Side-chain swaps in a nanobody against an S1 motif domain-containing protein

The target was an S1 motif domain-containing protein from Actinomycetes.

Target sequence: MSENSSWPQFVAAHAEGGVLDGVVARVLPFGAFVEVAPGIHGLLVTGAAEVPEAGTRLPVRIERIDVERRRFSLVKA

Starting nanobody, numbered sequentially along the chain: QWQLVESGGGLVQAGGSLRLSCTASGFTLSYRDVAWYRQTAGNEREWVAFISDLGNTAYAKSVKGRFTISRDNAKNTVYLQMNSLKPEDTAVYYCATFDFVGDELTPSHWGQGTPVTVSS

All structures and binding effects described here were predicted by computation, and none is an experimental finding.

The first trial combined L54->W, N56->Y and Y59->L in the binder's CDR2 loop, and predicted binding was about the same. W54 lay against target R64 as leucine had, Y56 kept the hydrogen bond to target E63, and position 59 still only grazed target A48. Although binder D53 gained a salt bridge to target R69, the starting design remained the parent, the best design so far and the basis for the next swap.

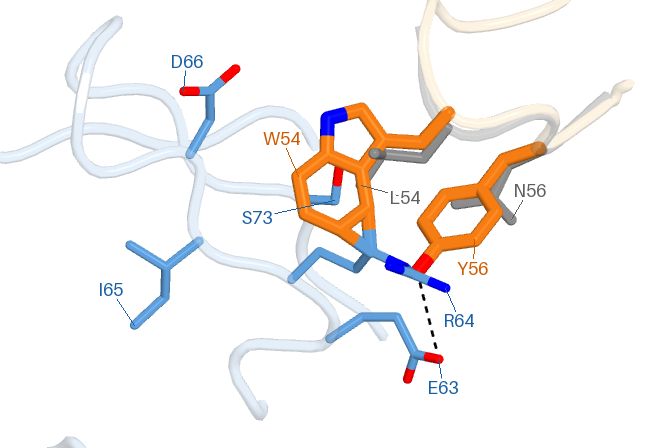
L54->W and N56->Y, with old side chains in gray, new ones in orange, and target E63, R64, I65, D66 and S73 in blue. The close-ups each come from a single predicted structure, whose polar contacts are dashed; the text follows the consensus of the predictions, so the two can differ.

D103->N, in the binder's CDR3 loop, left the modelled interaction essentially unchanged. The neutral amide rested against target H41, which the aspartate had only brushed, and binder E104 and L105 picked up contacts with target R26 and F30, respectively. The swap was not kept.

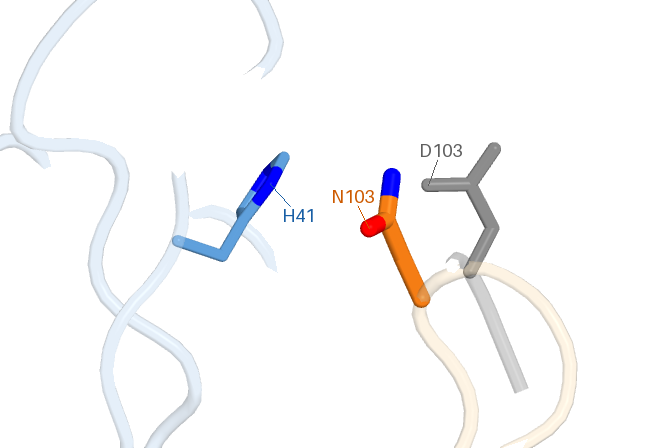
D103->N beside target H41.

With N56->S in CDR2, the design was level with the parent by the score. Serine preserved the hydrogen bond to target E63, added one to R64 and touched V45. Asparagine, tyrosine and serine had all bonded to E63, suggesting room for hydrogen-bonding side chains of quite different sizes.

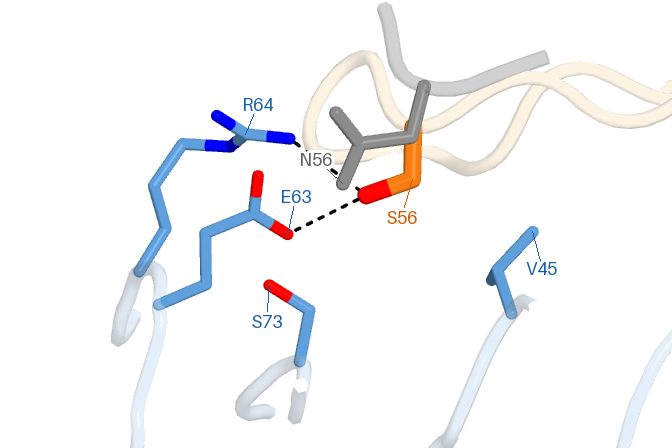
N56->S with target V45, E63, R64 and S73.

Y31->N in CDR1 made no appreciable difference to predicted binding. The ring's contact with target R69 gave way to a backbone hydrogen bond with the same residue, perhaps an even trade, and the parent stayed as it was.

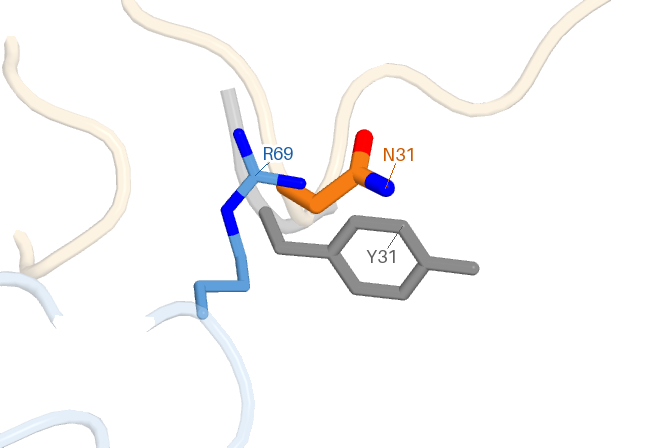
Y31->N next to target R69.

L54->F in CDR2 made the modelled interaction stronger. Leucine had reached only target R64, whereas phenylalanine lay against R64, I65, D66, R71, F72 and S73, all in strands. An unfavorable approach between binder D53 and target D66, both negative, also disappeared. The flat ring probably fitted this surface well, but aromatic bulk alone seemed insufficient, since tryptophan, tried alongside other swaps, had not spread across it. The F54 design became the parent.

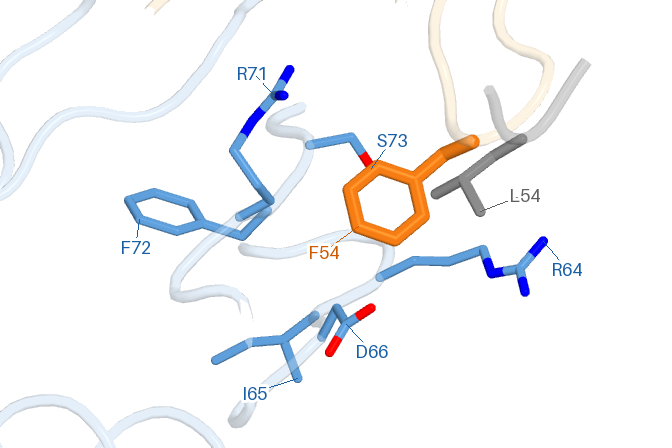
L54->F among target R64, I65, D66, R71, F72 and S73.

The next trial placed V101->E, E104->R and L105->M in CDR3, and predicted binding held steady. Position 101 had no lasting target contact before or after. R104 met target R26, bringing two positive charges together, while M105 left R26, retained target L28 and F33, and added F30 and L43. Repulsion may have offset the extra nonpolar contact, or neither may have mattered much.

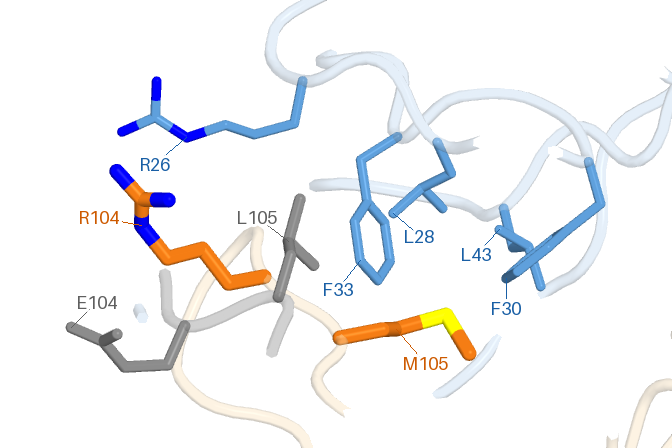
L105->M and E104->R with target R26, L28, F30, F33 and L43.

G102->D in CDR3 was neither superior nor inferior by the score. Glycine had skimmed target F33, and aspartate found no steady partner. A salt bridge appeared between binder E104 and target R26, but the parent was retained.

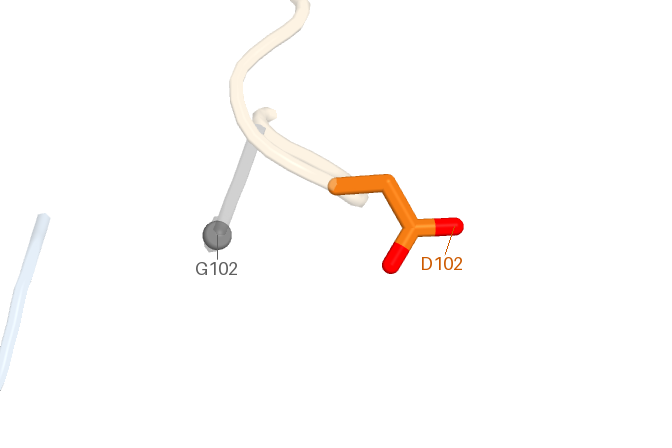
G102->D, with the old binder laid onto the new pose and no target residue near enough to draw.

Together, F50->D in CDR2 and F98->Y and L105->N in CDR3 left the modelled interaction about as strong as before. D50 kept contact with target F30 but lost L43 and V45, Y98 reached target L28 as well as F30, and N105 made only glancing contacts. Binder D33 exchanged its salt bridge to target R71 for contact with F30, and binder F100 met target F33. The contacts did not clearly explain why losing two hydrophobic side chains cost so little. None of these swaps was carried forward.

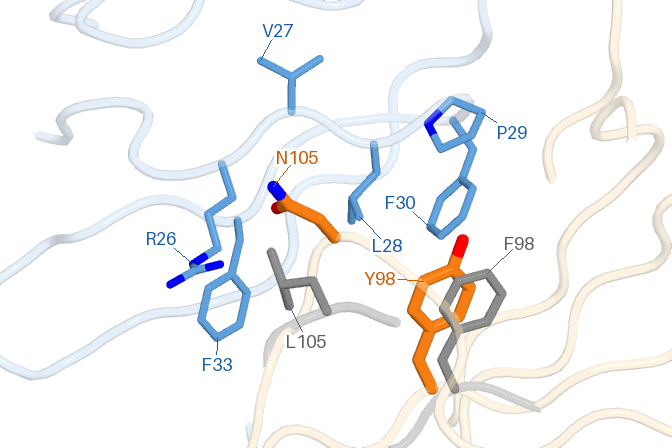
L105->N and F98->Y near target R26, V27, L28, P29, F30 and F33.

When F50->D was paired with S52->L in CDR2, predicted binding was far weaker. In the parent, F50 covered target F30, L43 and V45, and S52 sat at the edge of L43. The variant could not be placed reliably on the target, so its contacts were unknown. Because D50 had been tolerated in the preceding trial, the bulkier L52, or its combination with D50, was the likelier cause.

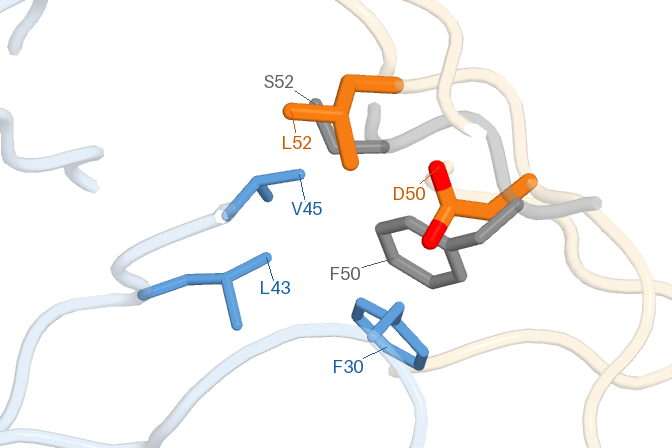
F50->D and S52->L with target F30, L43 and V45.

F50->M with F54->H gave a design inferior by the score. Its position on the target was too uncertain to read contacts from. The smaller, more polar histidine may have failed to reproduce F54's broad contact with the target strands, though methionine could also have fitted poorly against target F30, L43 and V45. Both phenylalanines stayed.

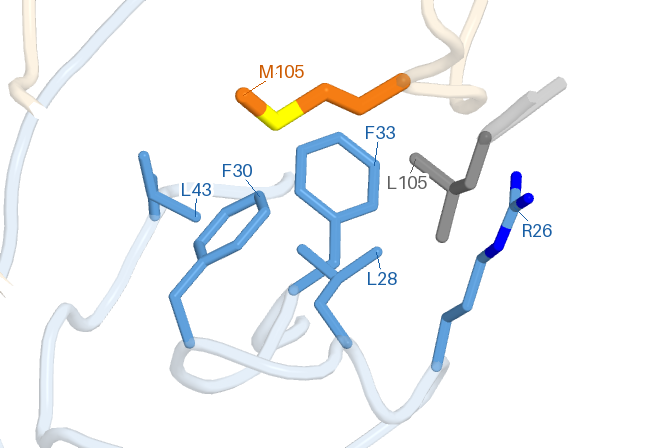
L105->M with target R26, L28, F30, F33 and L43.

That swap, L105->M alone, was tried on the same parent just before the F50->M and F54->H pair, and predicted binding hardly moved. Methionine kept target L28 and traded R26 and F33 for F30 and L43. One hydrophobic side chain apparently served as well as the other, and leucine stayed.

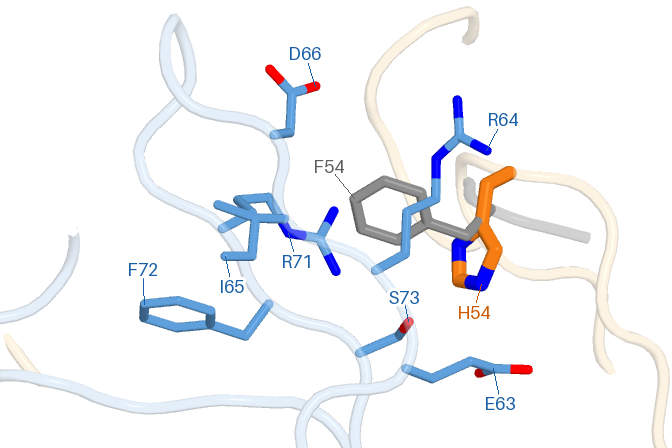
F54->H with target E63, R64, I65, D66, R71, F72 and S73.

Y31->F, D53->I and L100 in place of phenylalanine (F100->L) changed all three loops at once, and the modelled interaction became far stronger. F31 stayed against target R69 without the earlier backbone hydrogen bond. I53 lay along target R71, replacing aspartate's salt bridges to R69 and R71, and position 100 shifted from target L28 to F33. Binder D103 also met target H41, and binder E104 formed a salt bridge with target R26. Arginine has a hydrocarbon stem that can accept a nonpolar neighbor, and removing an aspartate avoids the cost of stripping water from its charge. That may have helped, although no single swap could be credited. All three entered the parent.

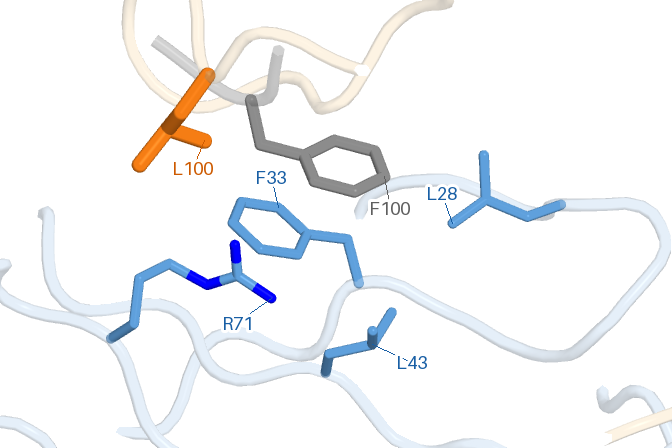
F100->L with target L28, F33, L43 and R71.

T57->P in CDR2 and D103->N in CDR3 together made predicted binding stronger. Proline, like threonine, only brushed target V45, but nearby binder Y59 gained a hydrogen bond from its backbone to that of target A48. N103 added a hydrogen bond to target H41, and binder L105 exchanged target L43 for L28 and F30. Since D103->N had been neutral earlier, the gain may have come from proline restraining the backbone or from asparagine's new surroundings. Both swaps were carried forward.

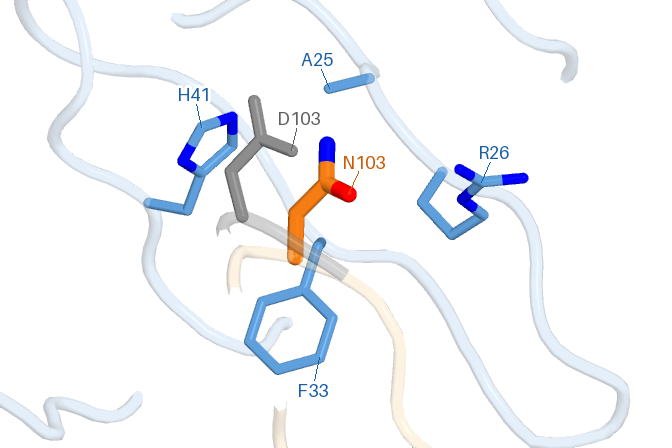
D103->N with target A25, R26, F33 and H41.

F31->Y and I53->D restored two starting residues, and the design was far inferior by the score. Y31 still leaned on target R69, while D53 replaced isoleucine's contact with target R71 by a salt bridge. L100 was still present, so at least one of positions 31 and 53 mattered in its own right. The earlier tolerance of asparagine at 31 pointed tentatively to 53.

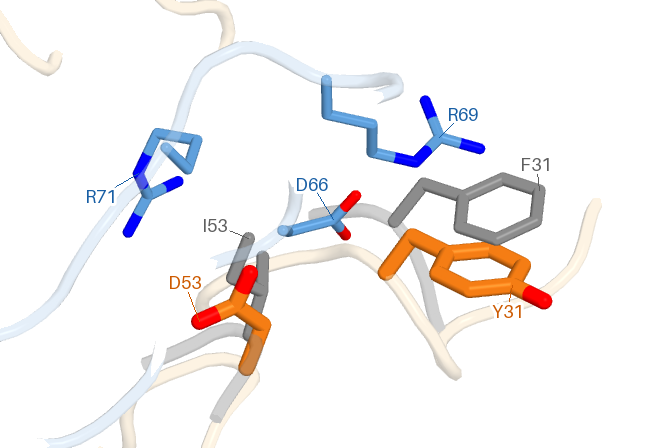
F31->Y and I53->D beside target D66, R69 and R71.

L105->M, repeated on the current parent, had no clear effect on the modelled interaction. Methionine retained leucine's contacts with target L28, F30 and F33 and added L43. The wider reach brought no evident benefit, and the swap was dropped.

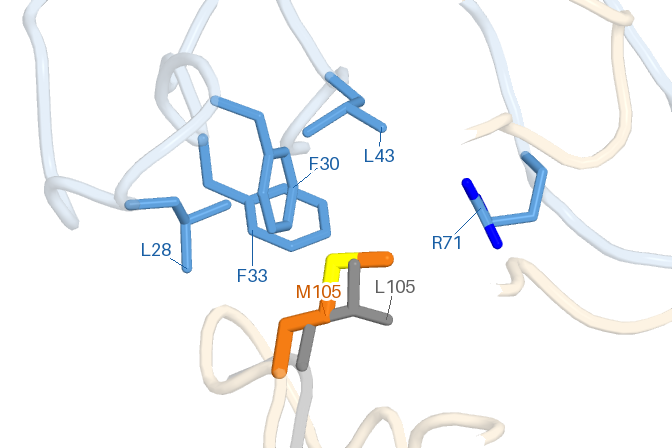
L105->M among target L28, F30, F33, L43 and R71.

With I53->D and L100->E, predicted binding became far weaker. Both acids formed salt bridges with target R69 and R71, and E100 still touched target F33. However, D53 sat close to the negative target D66, and binder F31 traded its packing against R69 for a backbone hydrogen bond. The ion pairs probably did not repay the repulsion and the loss of water around the charges. Both trials that introduced I53->D had fared much worse, though that swap was never tested alone.

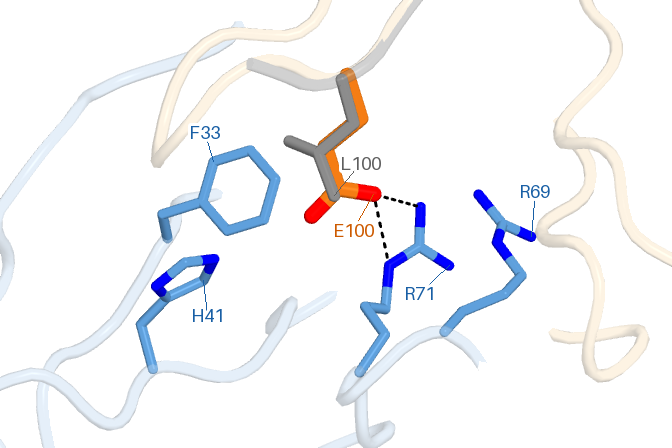
L100->E with target F33, H41, R69 and R71.

The best design overall carried Y31->F, D53->I, L54->F, T57->P, F100->L and D103->N. It was far superior to the start by the score, and its interface was predicted with moderate confidence.

Final nanobody: QWQLVESGGGLVQAGGSLRLSCTASGFTLSFRDVAWYRQTAGNEREWVAFISIFGNPAYAKSVKGRFTISRDNAKNTVYLQMNSLKPEDTAVYYCATFDLVGNELTPSHWGQGTPVTVSS

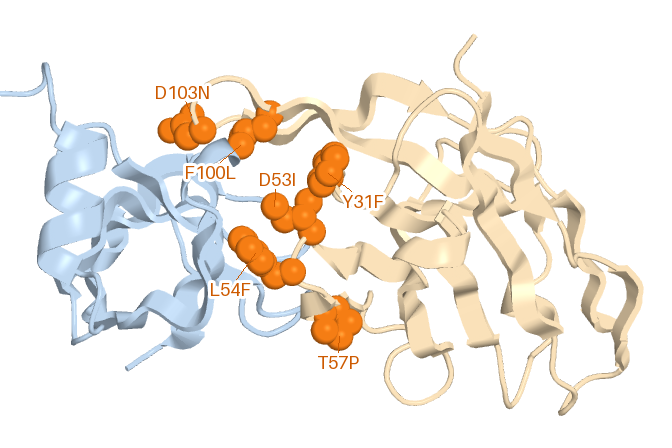
The whole final complex, with the target in pale blue, the binder in pale orange and side chains that differ from the start as orange spheres.

Against this target, the predictions favored phenylalanine at binder position 54, spread over target R64 to D66 and R71 to S73, the only gain traced to a single swap. As a group, they favored nonpolar F31, I53 and L100 against target R69, R71 and F33, and as a pair, P57 and an N103 amide bonded to target H41. Binder W47, F50, F98 and L105 covered the hydrophobic surface around target F30, with some latitude at 50, 98 and 105. Polar links ran from binder D33, N56 and E104 to target R71, E63 and R26, respectively. The predictions disfavored D50 with L52, M50 with H54, and the combinations that put acids at 53 or at both 53 and 100: even beside the target's arginines, nonpolar side chains there were preferred to added salt bridges.